# Fitting a minibinder to a surface of mixed chemistry

How can one small protein satisfy a surface where acidic side chains lie near greasy ones and a loop exposes its backbone? Charges need partners, nonpolar groups need cover, and any water displaced from the backbone leaves hydrogen bonds to replace. That is the problem posed by a DUF3352 domain-containing protein from Nocardioides, here faced with a 69-residue minibinder.

Target sequence: MPVVVLLAAGCSDPADPVYPEDPDTSAISTEYDPSLEPSAAVLALVPSDATTLEVTDLDQLRLTLGFGFLNREASAAERARFWRALPKAATLSTGMLRPAAEELRAYGFGADDVAWEATYAGGADGWVMAFHDDVSMTQVEEAIRDRVGPLAGAVLDAERRVVTSAEPPEGDDSWAALEEVVDLVGQEANATYVERSCLPFDTVFGEGMEAQLAEAPRAALAALDPLEGFSVALGGSLATVKLGENRPDAFDRLRLDEVMPAIRPEFGAAFSRGVADPSTGRLGYDLQRPSAATALITDQHLPFAVCGD

Starting binder: MSRRLINLIKQLRFTGLLDASEEEFRRFLDSRPDQKLTEKQKEEYVELFRELRETPEYREELRKWRRRR

Backbone model:
Amino acid sequence: MPVVVLLAAGCSDPADPVYPEDPDTSAISTEYDPSLEPSAAVLALVPSDATTLEVTDLDQLRLTLGFGFLNREASAAERARFWRALPKAATLSTGMLRPAAEELRAYGFGADDVAWEATYAGGADGWVMAFHDDVSMTQVEEAIRDRVGPLAGAVLDAERRVVTSAEPPEGDDSWAALEEVVDLVGQEANATYVERSCLPFDTVFGEGMEAQLAEAPRAALAALDPLEGFSVALGGSLATVKLGENRPDAFDRLRLDEVMPAIRPEFGAAFSRGVADPSTGRLGYDLQRPSAATALITDQHLPFAVCGD
Amino acid sequence: MSRRLINLIKQLRFTGLLDASEEEFRRFLDSRPDQKLTEKQKEEYVELFRELRETPEYREELRKWRRRR
């Protein structure tokens, strides 16, 4: 089921998309709150010198892929069906605990017990895992003590049911203290990508492409304002890009999609029928091929996030 | 509010059951051909559904859903 219903486009033509409301970020603080969407909750755990964040909401993926009632009592075969479905979905992770599944069996938990996980990079590199309520934190602690797979050197917060790759930052040293980052997150999504910079033209479009631009995208490129960061939230059928509020160049950034058919034809299958909302600084797309979208994110082939002047 | 309750709100929204009665929710659980639930699991979900209906978050989600109808 798509997130489309949040905008209440109603009884118009069935083809009219309904884009989600801009989330209210006023609840985000430097105190970790597990009730928030994972892209918002994780900010309290990301060191302020990181520049990139990838969040995968495995529970959301279970819901959107039809595994919403999957639980610990399900057979190994039923649990494996979710993981086999995952590569075709909008995910930024394949499950950090999966490679250690055999070893973790002795401790009574595994990748199916992770609600969401995140990785951050670009300064301090690391990761975060959040566990379901029915997982024994004593057994998680034992696996950490025994240095099983990715848990070697990890830090457990048993009360919050979170494991991190290193000691989490102090309050004001986290991304939760950065208003420009807080404004980019909180959207309900399968996966969220956050980057604290713009993308170089050649990374997005390829070397030599600027000289070949048609008139309309050339004018759009010349009209861009600076971009200090952005996010892409991948739902089941919609993608939402946030560029920061009051974004007068949003339509110019959307125009640059016109360059992509010639160089990255998969872009239109991944991100189609784009719309812009300058007042909230958002672009919206139909997400027709989610795995193509995650590949474009990984390779940074994202025209809307190119650097401006 | 717990992750289990948050996930149940999302499930009810995705399946069109936000305004379901307890009896309608039980029938939905009984009809799930894609996931086999034991009777114990069904009762655990019904108890969770009862807890959810007492939360202000559920009432707000239901209010939003009714406006869209």

Every structure and binding outcome here comes from computational prediction, not from measurement. Each variant is made from, and compared with, the working design, meaning the best so far. Target residues are always identified as such; all others are the binder's.

## 1. Position 13

What happens with methionine in place of Arg13, in the first helix? The result is a predicted loss. Arginine forms a salt bridge with target Glu188, which neutral methionine cannot do, and the variant has no reliable placement on the target. Arg13 stays.

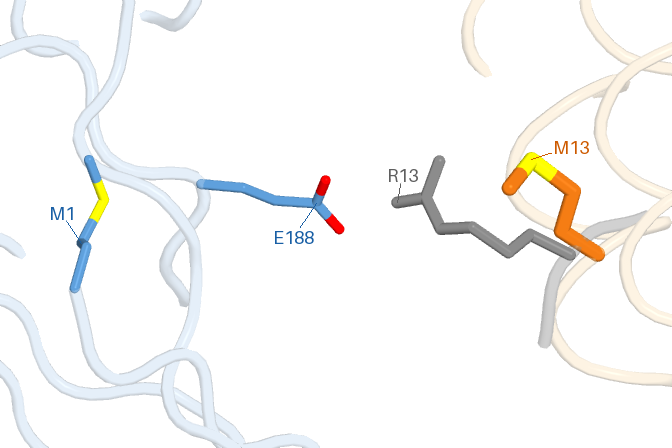
Methionine in place of Arg13, with target Met1 and Glu188; close-ups show the old side chain in gray, the new in orange and target residues in blue. These views use one predicted model apiece and draw its polar contacts as dashes; the text counts only contacts that most of the models share.

## 2. Position 14

And methionine in place of neighboring Phe14? This brings a predicted gain, and Met14 enters the working design. Phenylalanine rests against target Leu63 and Thr64, methionine against the leucine alone. A flexible nonpolar chain may fit more comfortably than a rigid ring, even while touching less.

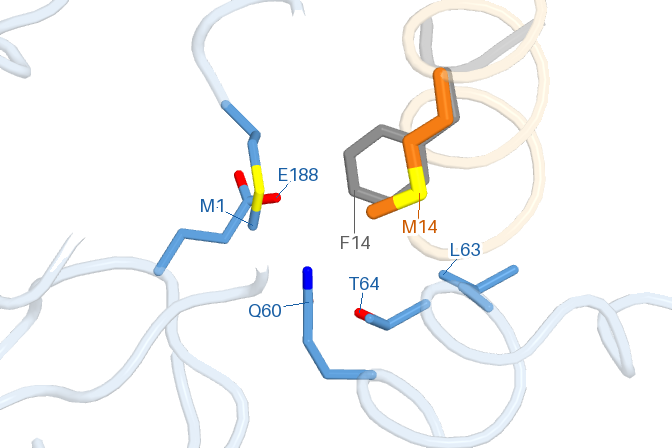
Methionine in place of Phe14, with target Gln60, Leu63 and Thr64.

## 3. Position 34

What about asparagine in place of Asp34, in the loop after the second helix? A loss is predicted, so aspartate remains. It only grazes target Glu78 and Arg81, whereas asparagine reaches target Phe69. But Arg32 and Gln35 both lose their hold on that residue, which may outweigh the new contact.

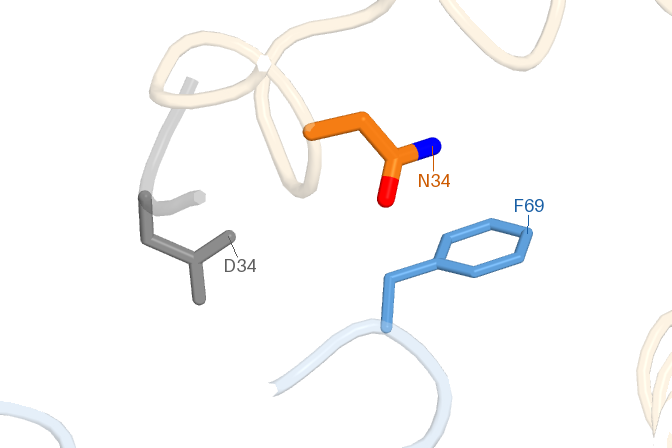
Asparagine in place of Asp34, with target Phe69 and the old binder overlaid on the new pose.

## 4. Position 6

How does the first helix take tyrosine in place of Ile6? With a large predicted loss, and Ile6 is retained. Packing against target Ser35 gives way to a hydrogen bond with target Glu37. That glutamate also pairs with the binder's Lys10, so the bulky ring may intrude on an existing partnership.

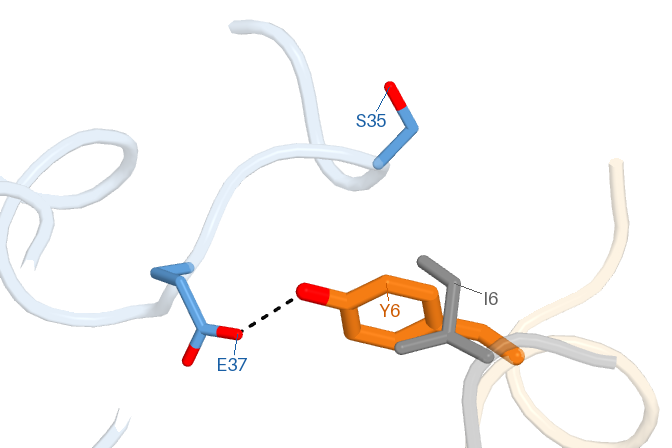
Tyrosine in place of Ile6, with target Ser35 and Glu37.

## 5. Positions 40 and 41

What follows from glutamate in place of both Lys40 and Gln41, in the third helix? The pair gives a predicted loss and is dropped. Position 40 has no lasting target contact either way. Gln41 hydrogen-bonds to target Glu73, while Glu41 sets negative charge beside negative charge; Arg32 also leaves target Phe69. Repulsion is plausible, though neither substitution is tested alone.

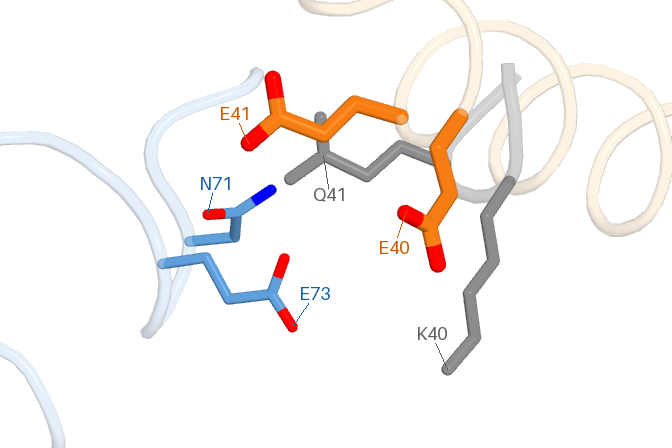
Glutamate in place of Lys40 and Gln41, with target Asn71 and Glu73.

## 6. Position 11

What does threonine in place of Gln11 do in the first helix? It produces a predicted loss, so glutamine stays. Gln11 lies against target Leu63 and Phe69; the shorter threonine hydrogen-bonds to target Gln60 instead. The binder shifts, Asn7 and Lys10 change partners, and Arg3 loses its salt bridge to target Asp57. Glutamine's reach seems to help position the helix.

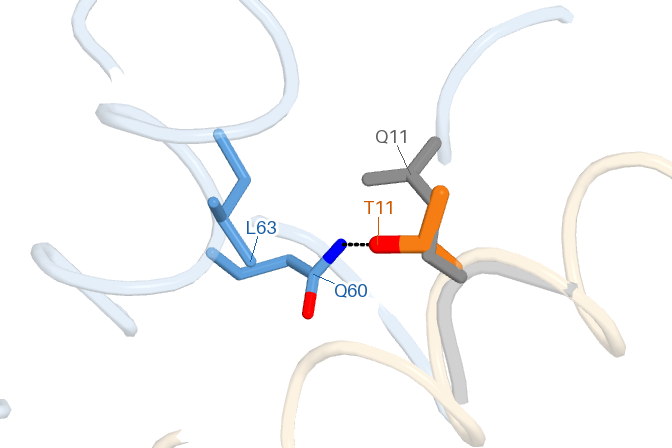
Threonine in place of Gln11, with target Gln60 and Leu63 and the old binder overlaid on the new pose.

## 7. Position 13

What of tyrosine in place of Arg13? The predicted loss is large, and arginine remains. As with methionine, no dependable pose emerges. Tyrosine can donate a hydrogen bond, but that apparently cannot replace a positive charge facing target Glu188.

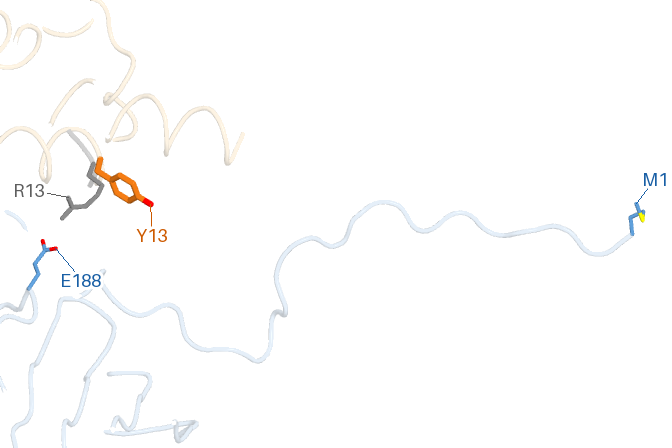
Tyrosine in place of Arg13, with target Met1 and Glu188.

## 8. Position 10

How does alanine in place of Lys10 fare, in the same helix? It too gives a large predicted loss, with no trustworthy pose. Lysine forms a salt bridge with target Glu37, hydrogen-bonds to target Gln60, and lies along target Leu63 and Glu188. A methyl group offers neither the charge nor the reach for these jobs. Lys10 stays.

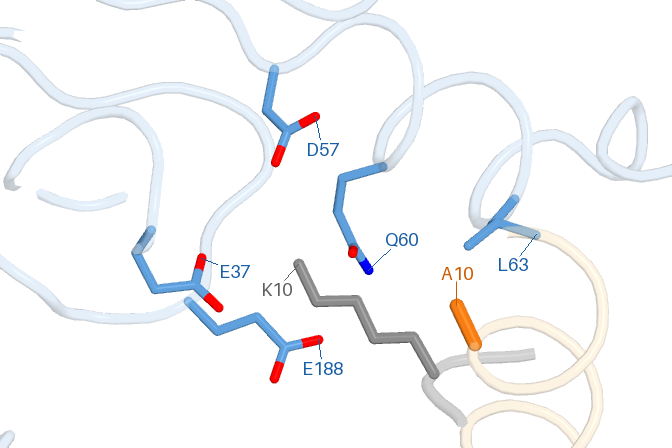
Alanine in place of Lys10, with target Glu37, Gln60, Leu63 and Glu188.

## 9. Positions 34 and 35

What comes of asparagine in place of Asp34 together with isoleucine in place of Gln35? A large predicted gain, and both join the working design. Where aspartate hardly touches the target, Asn34 hydrogen-bonds to the backbone of target Gly66, packs against target Phe67, and bonds through its own backbone to target Arg81. Ile35 gives up glutamine's hydrogen bond to the backbone of target Phe69 but covers both that residue and target Leu70.

Asparagine alone gives a predicted loss in variant 3, so perhaps isoleucine seats the loop where asparagine can use its amide. Isoleucine alone is untested.

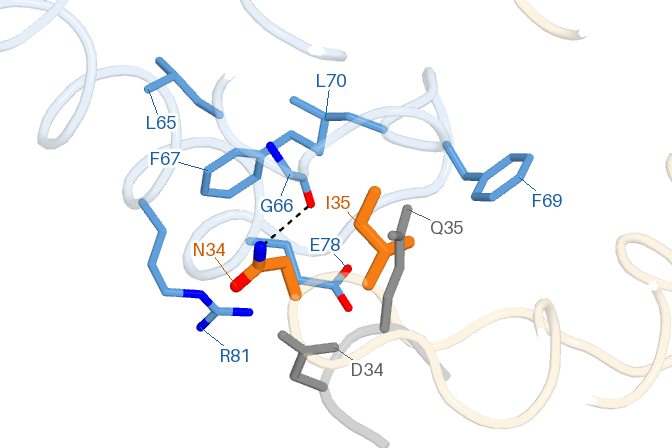
Asparagine in place of Asp34 and isoleucine in place of Gln35, with target Gly66, Phe67, Phe69, Leu70 and Arg81.

## 10. Positions 14 and 34

Now what about tyrosine in place of Met14, with glutamine in place of Asn34? This variant shows a large predicted loss and is set aside. Tyr14 touches target Thr64 instead of Leu63. Gln34 rests against target Gly66 and Phe67 but lacks both of asparagine's hydrogen bonds, and Arg3 parts from target Asp59. Either enlarged side chain could be responsible.

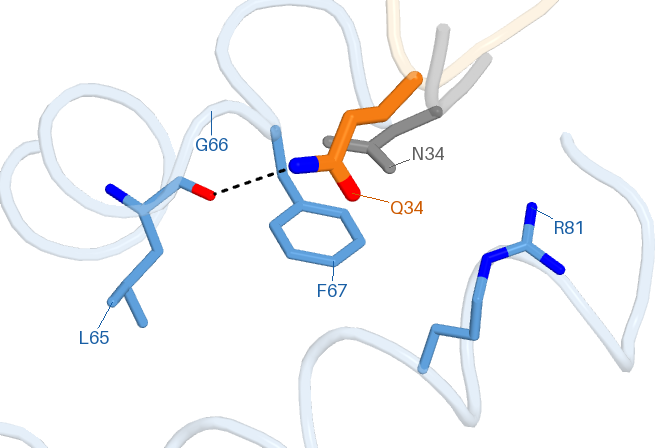
Glutamine in place of Asn34, with target Gly66, Phe67 and Arg81.

## 11. Positions 29 and 37

What is the effect of valine in place of Leu29, in the second helix, and alanine in place of Leu37, in the loop? Prediction gives a large loss, so both leucines stay. Each touches target Phe69; valine still does, but alanine falls short. Tyr45 gains hydrogen bonds to target Asn71 and the backbone of target Phe69, yet these seem not to repay the thinner nonpolar cover.

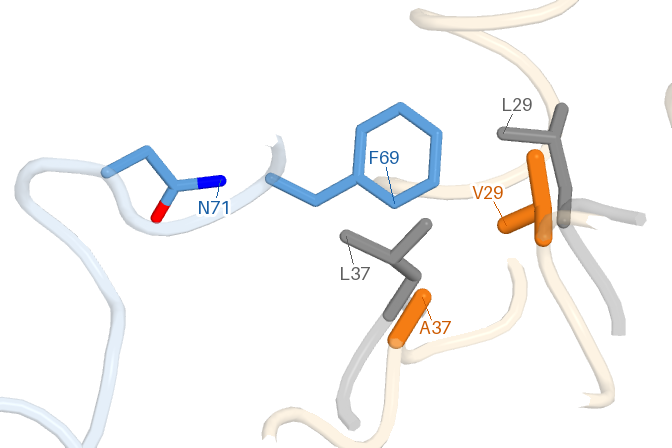
Valine in place of Leu29 and alanine in place of Leu37, with target Phe69 and Asn71.

## 12. Positions 32 and 36

How does the loop respond to tyrosine in place of Arg32 and methionine in place of Lys36? Predicted binding is essentially unchanged, and the working design stands. Tyr32 keeps arginine's contact with target Phe69 and adds hydrogen bonds to the target backbone from Gly66 through Phe69. Position 36 bonds to target Glu78 through its backbone with either side chain. Phe25 and Ile35 also gain contacts, so the contacts alone do not explain the tie.

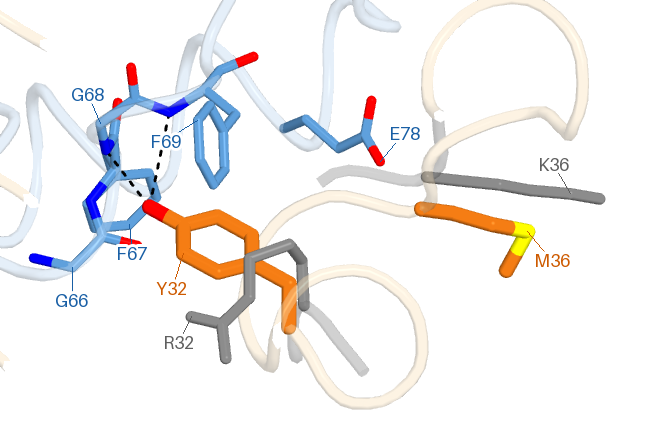
Tyrosine in place of Arg32 and methionine in place of Lys36, with target Gly66 through Phe69 and Glu78.

## 13. Position 11

With Asn34 and Ile35 present, how does threonine in place of Gln11 perform? The predicted loss is now large, and Gln11 remains. Threonine again trades target Leu63 and Phe69 for a hydrogen bond to target Gln60. The binder moves, pulling Arg3 and Asn7 from target Asp59, which supports the idea that glutamine holds the helix in position.

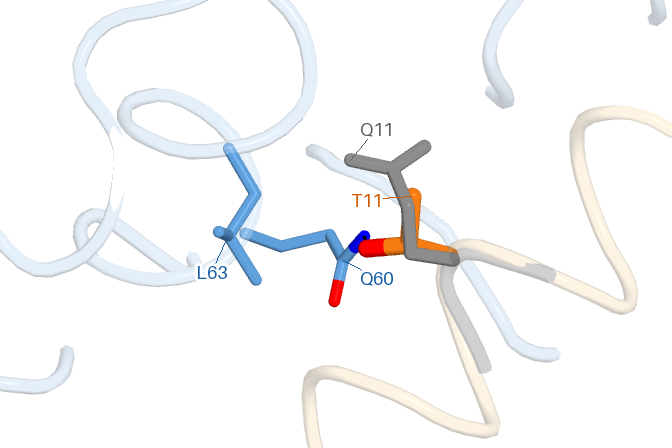
Threonine in place of Gln11, with target Gln60 and Leu63 and the old binder overlaid on the new pose.

## 14. Positions 14 and 69

What about serine in place of Met14, with lysine in place of the binder's last residue, Arg69? They give a predicted loss and are not kept. Small, polar serine loses contact with target Leu63, and Arg3 loses its salt bridges to target Asp57 and Asp59. Neither terminal side chain steadily touches the target, making serine the likelier, though unproven, cause.

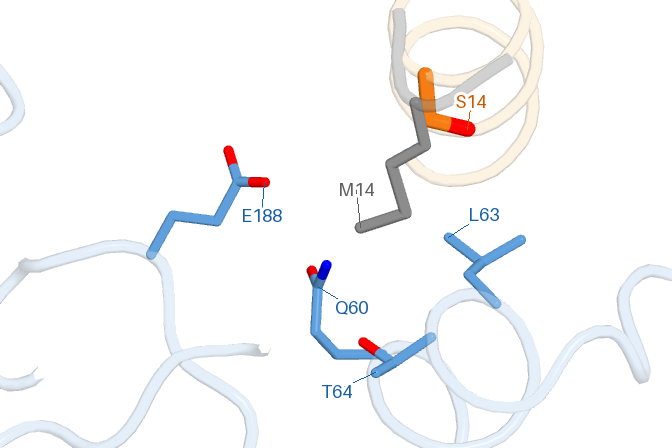
Serine in place of Met14, with target Gln60, Leu63 and Thr64.

## 15. Position 13

And glutamine in place of Arg13? The outcome is a predicted loss, so arginine stays. The salt bridge to target Glu188 disappears and glutamine finds no steady partner, although Tyr45 gains a hydrogen bond to the backbone of target Phe69. All three neutral replacements point toward a need for charge here.

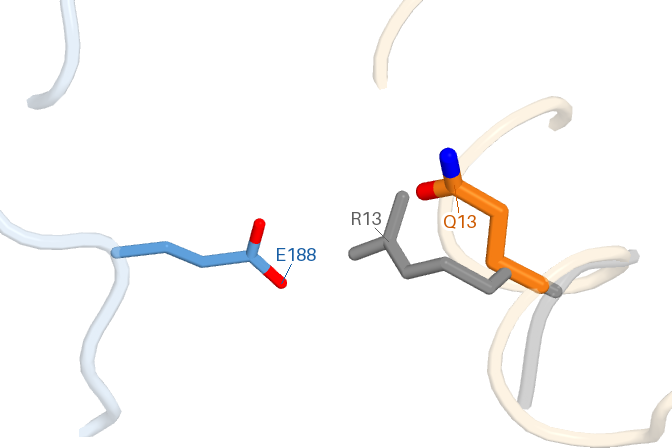
Glutamine in place of Arg13, with target Glu188.

## 16. Position 32

What does glutamine in place of Arg32 bring to the loop? A predicted gain, and it is adopted. Both side chains lie against target Phe69, while Gln11 now also reaches target Gly68 and Ile35 reaches target Glu78. Arginine has no salt bridge here to lose, and a smaller neutral residue may let its neighbors settle closer.

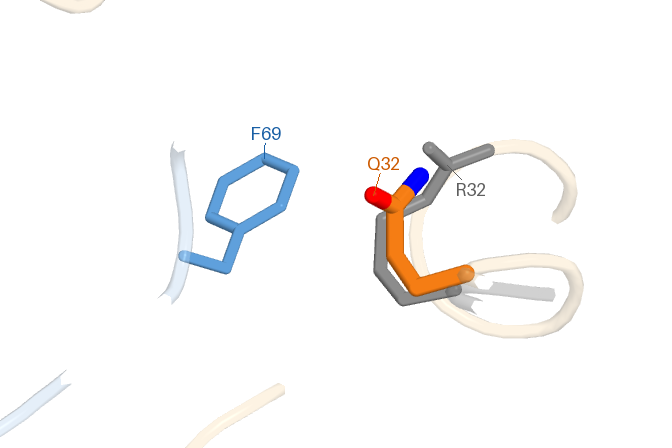
Glutamine in place of Arg32, with target Phe69.

## What this target wants

Variant 16 is the best overall. It carries Met14, Gln32, Asn34 and Ile35, and has a confidently modelled interface and a large predicted gain over the start.

Final binder: MSRRLINLIKQLRMTGLLDASEEEFRRFLDSQPNIKLTEKQKEEYVELFRELRETPEYREELRKWRRRR

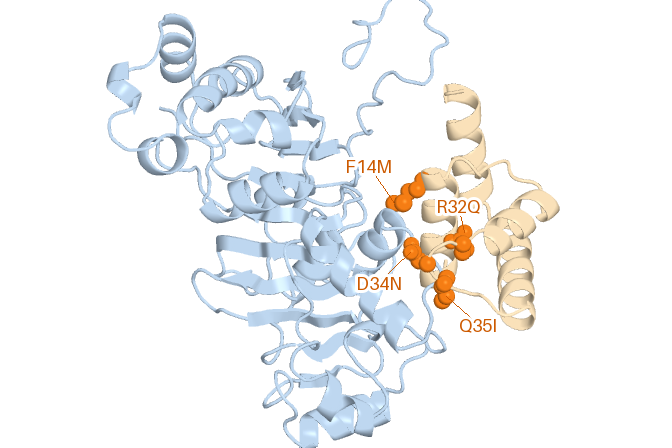
The final complex, with the target in pale blue, the binder in pale orange and side chains that differ from the start as orange spheres.

Along the first helix, the predictions favor long, positive side chains facing the target's acids: Lys10 for Glu37 and Arg13 for Glu188. Arg3, never varied, serves target Asp57 and Asp59. Among the residues tried, they favor isoleucine at position 6, glutamine at 11 and flexible, nonpolar methionine at 14.

Around target Phe69, they favor generous packing from Leu29, Ile35 and Leu37, alongside Phe28, Tyr45 and neutral Gln32. Asn34, when paired with Ile35, supplies a short amide for the target's exposed backbone, and Gln41 offers a neutral partner to target Asn71 and Glu73.

The predictions argue against neutralizing position 13, shortening 10 or 11 and placing tyrosine at 6. Less directly, they warn against trimming the leucines or putting an acid beside target Glu73. Here, a hydrogen bond bought at the cost of packing is repeatedly a poor trade, unless other packing replaces what is lost.